User: The target is a methyltransferase from Pseudomonadota, possibly a single domain of it.

Target sequence: MTFFGVKANSVVVDVEEHRGKPDQPQDPLAKLGYVRQDVAIGFAEVGGFKFVGSSEVNANPKDTKDYPGGVWTLPPSYKLGQEDHAKYEAISESDRFILKFQKP

Starting nanobody, numbered sequentially: QVQLQESGGGLVQAGGSLRLSCAASAALSEFNSLGWYRQAPGKERAAAAAAFSGGETVAADSVKGRFTISRDNAKNTVYLQMNSLKPEDTAVYYCAALRIGDEITRYWGQGTQVTVSS

In silico complex, binder last:
Amino acid sequence: MTFFGVKANSVVVDVEEHRGKPDQPQDPLAKLGYVRQDVAIGFAEVGGFKFVGSSEVNANPKDTKDYPGGVWTLPPSYKLGQEDHAKYEAISESDRFILKFQKP
Amino acid sequence: QVQLQESGGGLVQAGGSLRLSCAASAALSEFNSLGWYRQAPGKERAAAAAAFSGGETVAADSVKGRFTISRDNAKNTVYLQMNSLKPEDTAVYYCAALRIGDEITRYWGQGTQVTVSS
């Protein structure tokens, strides 16, 4: 559904987050940068958003989510600099989900 | 496959209370999230409250402070305590659960009607 009217009240948002492990507690502050997908969906839904779709285009099963610098250890940030750089280059970017929501 | 069965709905006067129950055919520890959704007449189904593995709960602003989600693991049952009910809380209430490993697709109950009269 596409709105072009200046006075439309609908809001469409895309949310991309670093996928937290689904069987681990969610850190409420996400200090290591990972967010569980179900938590992201749940928070948006109780906030009045409608979940309308998702994409796995940025999924990465090599992401072990256990790095000393949190998710920023991985490319493109490389928080640890040259430390184990080849290892993190081989993993590539984090495992991410993309969610689409619409507020009615 | 998981089955969810809601109960506890009914007719209640405004200001009153109800407790909804959702019996699951599997241990509650198999789910990442458990939630209550409601569908008022002529409206889309909307989230009211959710509980996540790890203990965090959230609630919609319209019910915050009035509705509390809880669980009894021994009975494989999730509850929604609804206090200070208003006529606008009238809806079919659905229990939903997301199994660990299934990050989007939920199991749904059949729904239970709650009617709040003024």

Reply: All binding outcomes here are computed from the interfaces of predicted structures, and nothing is measured.

User: The first trial mutates the binder's Val58 to Ile, in CDR2. What happens?

Reply: Predicted affinity rises sharply. Valine rests against the target's helical Phe43 and Val46, and isoleucine keeps both while also reaching Gly42. Its extra carbon probably fills this nonpolar patch more fully. This design becomes the template.

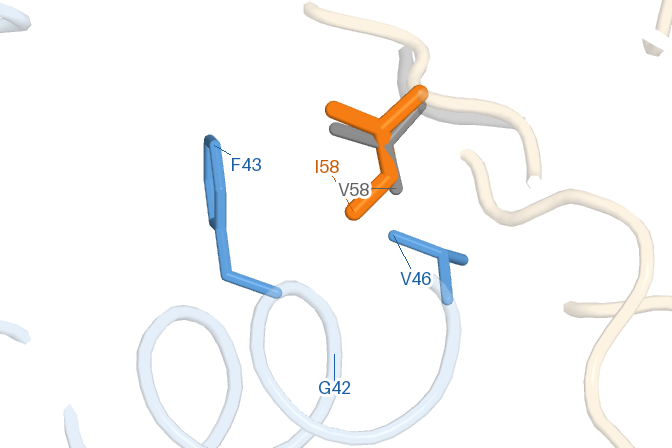
Val58 to Ile beside target Gly42, Phe43 and Val46, with the old side chain gray, the new one orange and target residues blue. Throughout, dashed lines are the polar contacts of just the one model drawn; the description keeps to bonds found in a majority of the models.

User: What about Ser33 to Pro in CDR1, with Ser53 to Ile and Ile58 to Thr in CDR2?

Reply: Predicted binding is greatly reduced. Pro33 sits closer against target Asp38, but Ile53 cannot make serine's side-chain hydrogen bond to target Arg36, and the smaller, polar Thr58 gives up Gly42. Binder Asn32 also leaves target Pro22 and Arg36. The blame cannot be divided among the mutations, and the template stays.

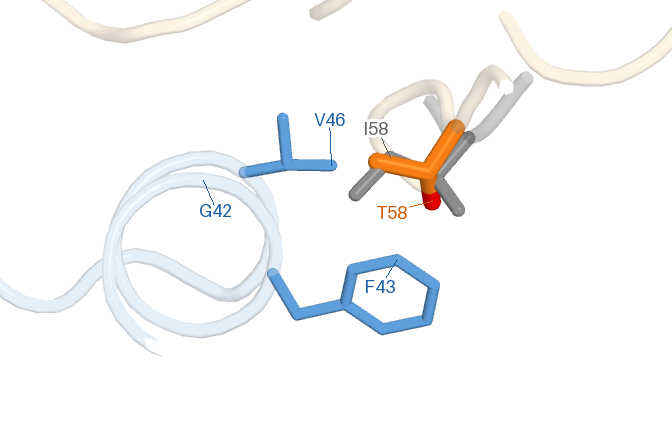
Ile58 to Thr, with target Gly42, Phe43 and Val46.

User: And Ile104 to Tyr, in CDR3?

Reply: The predicted effect is negative. Tyrosine keeps isoleucine's contacts with target Gln37 and Phe51, touches Ser54, and hydrogen-bonds to Gln37 and Glu56. Binder Asn32 loses its bond to the target's Pro22 backbone, but on balance the contacts do not explain the decline.

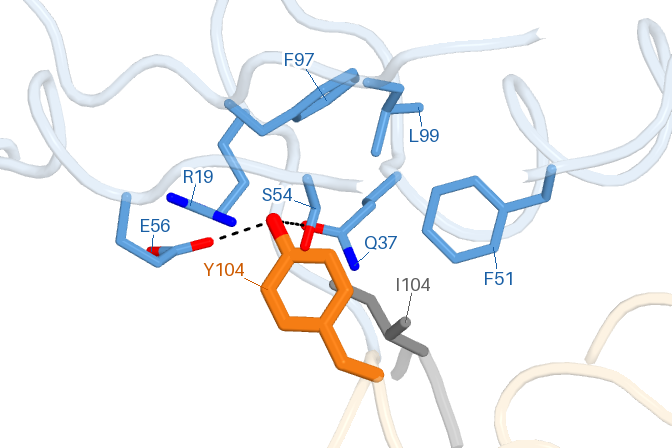
Ile104 to Tyr, with target residues including Gln37, Phe51, Ser54 and Glu56.

User: How does Ser53 to Asn fare?

Reply: It is a poorer predicted binder. Serine hydrogen-bonds to target Arg36 through both backbone and side chain, whereas asparagine keeps only the side-chain bond. Binder Asn32 also stops resting on target Pro22. The longer side chain may shift the loop in this template.

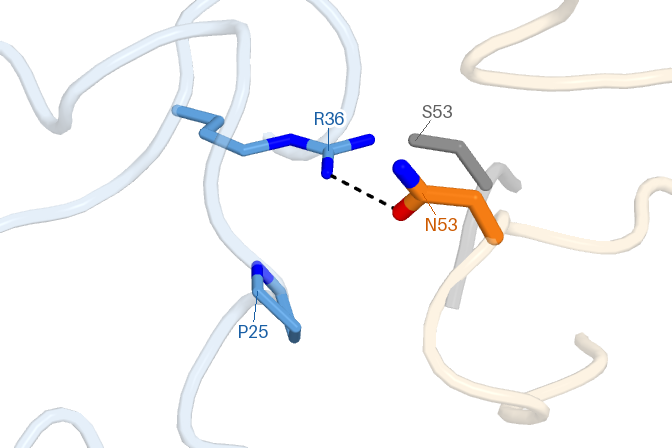
Ser53 to Asn, near target Pro25 and Arg36.

User: What do Ala59 to Pro in CDR2, and Leu98 to Ile and Ile104 to Phe in CDR3, do together?

Reply: Predicted affinity falls steeply. In the template, Ala59 grazes target Val46, Leu98 lies against Asp38, and Ile104 meets Gln37 and Phe51. The variant cannot be placed reliably on the target, so there are no new contacts to compare.

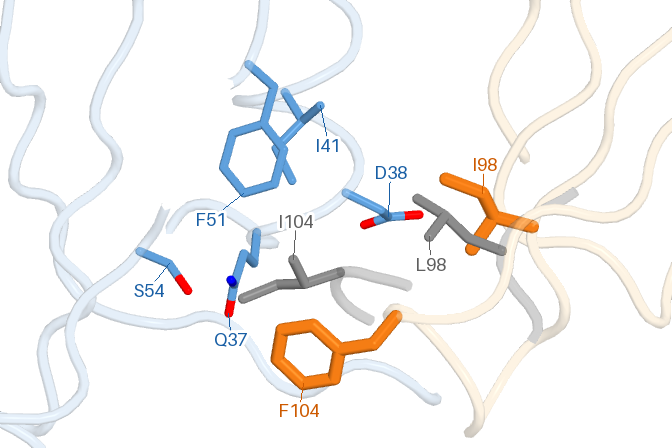
Ile104 to Phe and Leu98 to Ile, with target Gln37, Asp38, Ile41 and Phe51.

User: Suppose Phe52 goes to Leu in CDR2, with Glu103 to Phe and Ile104 to His in CDR3.

Reply: The predicted effect is strongly negative. Phe52 covers target Val39, Gly42 and Phe43, while leucine reaches only Val39. Position 103 moves from target Pro22 to Gln37 and Asp38, and His104 abandons Gln37 and Phe51, merely brushing Ser54. Lost nonpolar packing may outweigh the hydrogen bonds gained elsewhere, though no mutation is isolated.

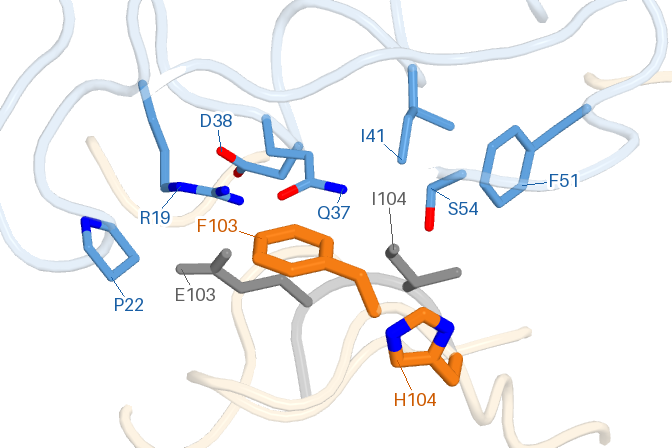
Glu103 to Phe and Ile104 to His, with target Pro22, Gln37, Asp38 and Phe51.

User: And Phe52 to Asn, Leu98 to Trp and Arg106 to Lys, the last also in CDR3?

Reply: This is a much poorer predicted binder, with no dependable binding position. The mutations remove the ring lying on the target helix, add bulk beside target Asp38, and shorten the side chain that forms a salt bridge with target Glu45. Any of these could contribute.

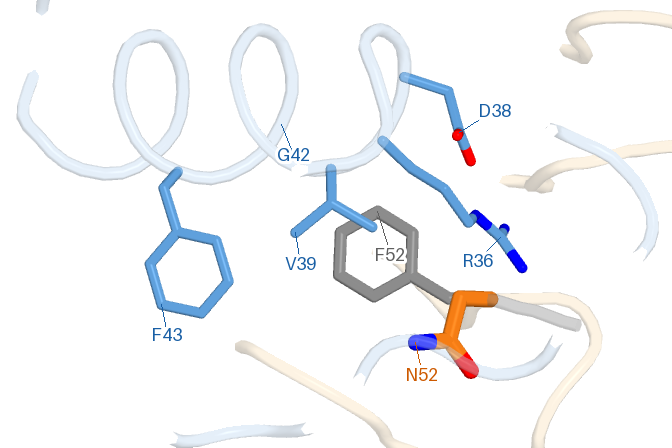
Phe52 to Asn, overlaid on the template's pose, with target Val39, Gly42 and Phe43.

User: What comes of Asn32 to Trp in CDR1, with Phe52 to Ala and Arg106 to Lys?

Reply: Predicted affinity decreases greatly, and the placement is again uncertain. The template's Asn32 hydrogen-bonds to target Pro22 and Arg36 and touches Asp38. Tryptophan may be too large there, and alanine cannot cover the helix as Phe52 does, but the effects cannot be separated.

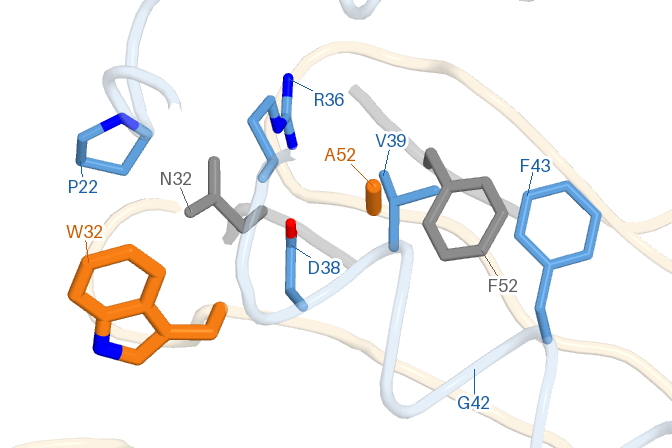
Asn32 to Trp and Phe52 to Ala, with target Pro22, Arg36, Val39 and Phe43.

User: What does Arg106 to Ser do alone?

Reply: Predicted binding is severely reduced. The salt bridge to target Glu45 disappears, and serine, apparently too short, finds no lasting partner. Binder Glu44 also loses its salt bridge to target Lys50, and binder Asn32 leaves target Pro22.

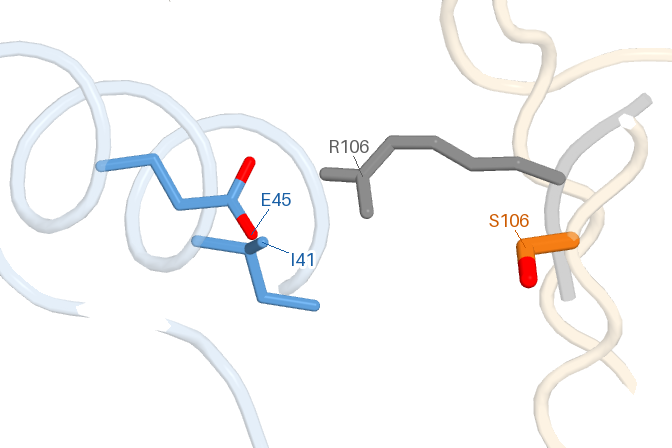
Arg106 to Ser, near target Ile41 and Glu45.

User: And Ser53 to Tyr?

Reply: Predicted affinity falls. The ring lies along the target's loop at Asp23, Gln24 and Pro25, and the backbone bond to Arg36 survives, but the side-chain bond is gone. As with asparagine, this template seems to benefit from keeping both bonds.

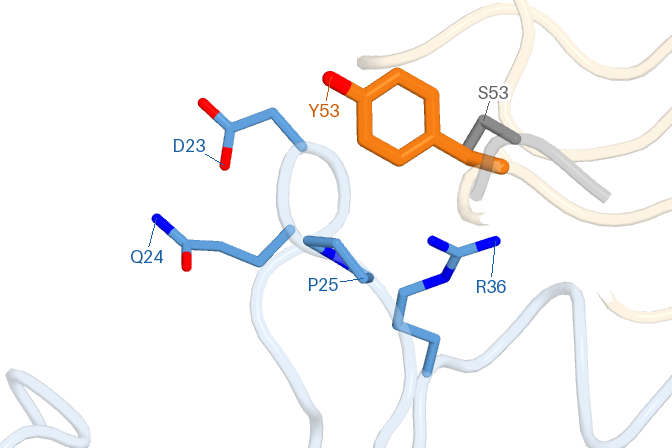
Ser53 to Tyr, with target Asp23, Gln24, Pro25 and Arg36.

User: How about Arg106 to Ala?

Reply: The predicted effect is negative, though less so than with serine. Alanine likewise leaves target Glu45 without its salt bridge and holds no contact of its own. New packing elsewhere, including binder Ile100 on target Gln37, may soften the loss.

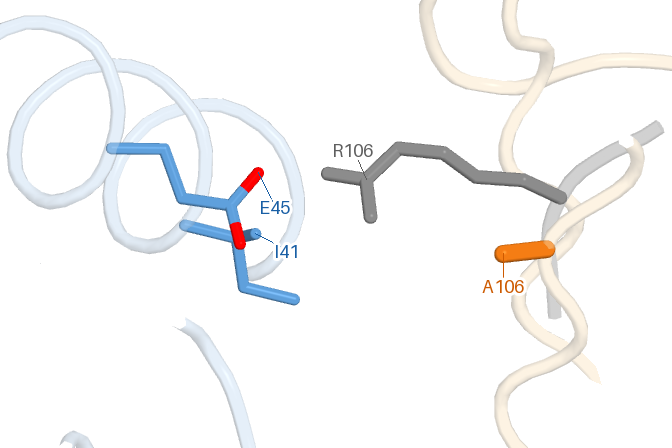
Arg106 to Ala, near target Ile41 and Glu45.

User: What happens with Phe52 to Tyr?

Reply: Predicted affinity drops a long way. The ring now meets target Asp38 and Val39 but loses Gly42 and Phe43, and binder Leu98 comes off Asp38. The added hydroxyl probably fits poorly against this nonpolar stretch of helix and displaces the ring.

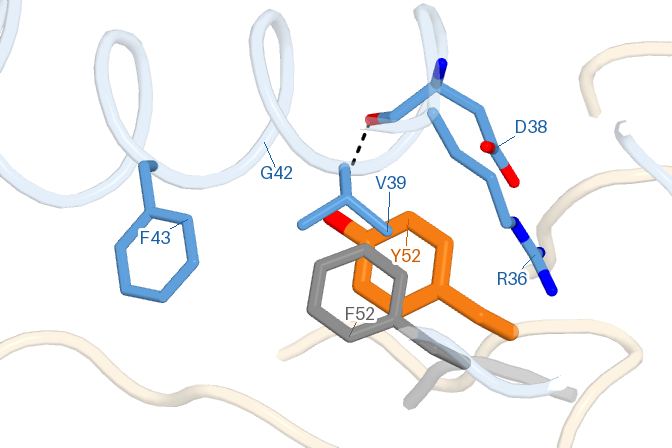
Phe52 to Tyr, with target Asp38, Val39, Gly42 and Phe43.

User: And Gly54 to Gln, in CDR2?

Reply: Predicted binding is improved. Glycine has no lasting contact, whereas glutamine lies against target Asp23, Gln24, Pro25 and Arg36. Binder Glu56 gains a salt bridge to Arg36 and a hydrogen bond to the target's Gln26 backbone. Binder Asn32 releases Pro22 and Arg36, so CDR2 appears to take over holding this loop region. This becomes the template.

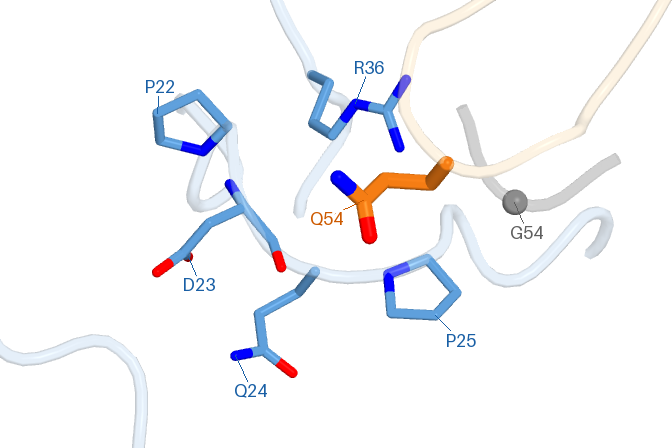
Gly54 to Gln, with target Asp23, Gln24, Pro25 and Arg36.

User: What about Ser53 to Lys, Leu98 to Phe and Arg106 to Tyr?

Reply: Predicted affinity increases. Phe98 keeps target Asp38 and adds Ile41. Tyr106 replaces the salt bridge with a hydrogen bond to target Glu45 and packs against Glu45 and Phe51, so a positive charge seems unnecessary here. Lys53 makes no lasting contact, but serine only skims the target once Gln54 is present, so little may be lost. The credit belongs to the set, and all three enter the template.

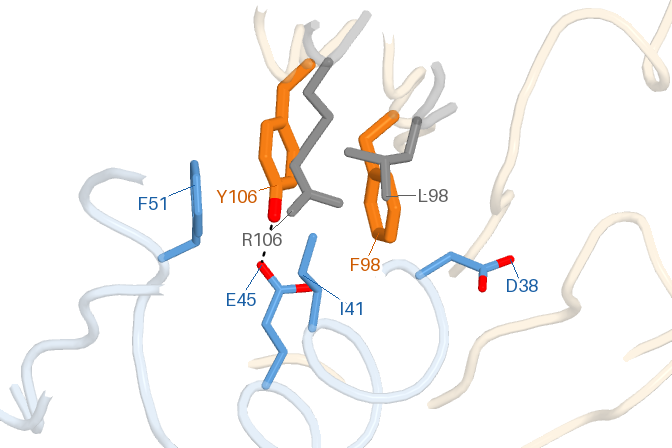
Arg106 to Tyr and Leu98 to Phe, with target Asp38, Ile41, Glu45 and Phe51.

User: How does Tyr106 to Glu fare?

Reply: It is a far poorer predicted binder. Glutamate loses the hydrogen bond and packing with target Glu45 and only just reaches Phe51, while binder Phe98 comes away from Asp38 and Ile41. Repulsion from Glu45 and loss of the ring are both plausible causes.

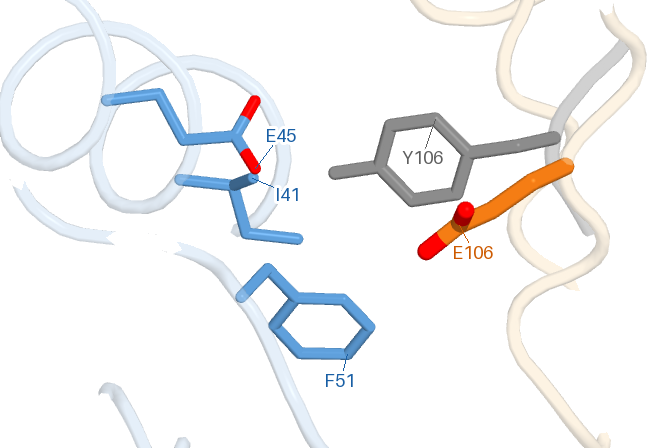
Tyr106 to Glu, with target Ile41, Glu45 and Phe51.

User: And Gln54 to Arg, with Ile100 to Asp and Ile104 to Phe in CDR3?

Reply: Predicted binding is heavily reduced, and no trustworthy arrangement emerges. In the template, Gln54 touches target Arg36, Ile100 rests on Gln37 and Asp38, and Ile104 meets Ile41 and Phe51. Arg54 and Asp100 would each face a like charge, which may hurt, but neither is tested alone.

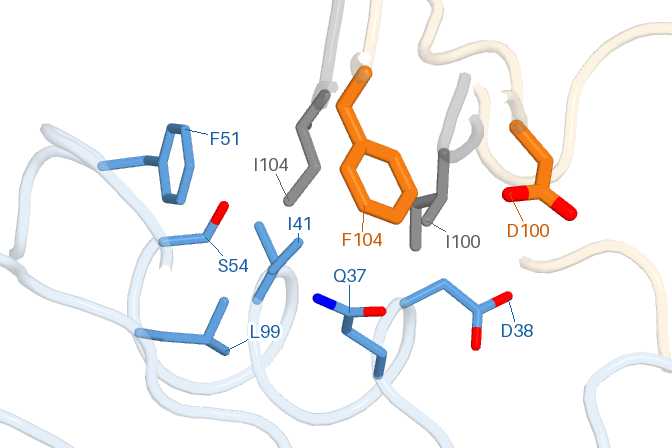
Ile104 to Phe and Ile100 to Asp, overlaid on the template's pose, with target Gln37, Asp38, Ile41 and Phe51.

User: Which design is best overall?

Reply: It is the template carrying Ser53 to Lys, Gly54 to Gln, Val58 to Ile, Leu98 to Phe and Arg106 to Tyr. It is a far better predicted binder than the start, with a confidently modelled interface.

Its sequence: QVQLQESGGGLVQAGGSLRLSCAASAALSEFNSLGWYRQAPGKERAAAAAAFKQGETIAADSVKGRFTISRDNAKNTVYLQMNSLKPEDTAVYYCAAFRIGDEITYYWGQGTQVTVSS

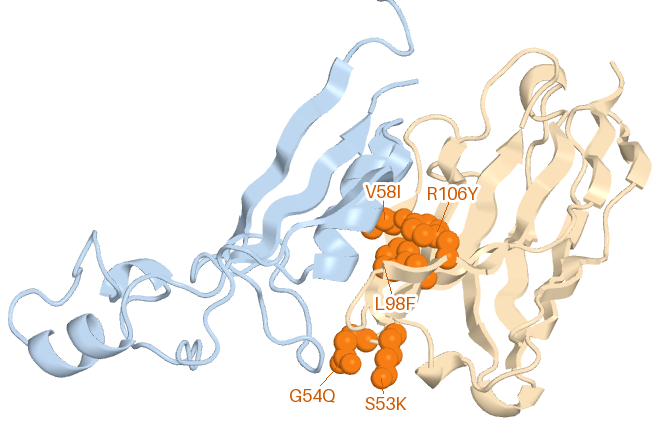
The whole final complex, with the target pale blue, the binder pale orange and the mutated side chains as orange spheres.

User: What does this target want from a binder?

Reply: The predictions favor nonpolar cover along the target helix from Gln37 to Val46. Binder Phe52 and Ile58 supply it from CDR2, while Phe98, Ile100 and Ile104 sit there from CDR3, with Ile104 also reaching target Phe51. Position 106 does best with a long side chain that can bond to target Glu45, either arginine or, in the best combination, tyrosine. Binder Gln54 and Glu56 provide polar partners for the target's Asp23 to Gln26 loop and Arg36.

The predictions disfavor small or acidic residues at 106 and even an added hydroxyl on Phe52. Every variant replacing Ile104 also fares worse, though only tyrosine is tested alone. Serine is favored at 53 while it bonds to target Arg36, and added contacts alone do not guarantee better predicted binding.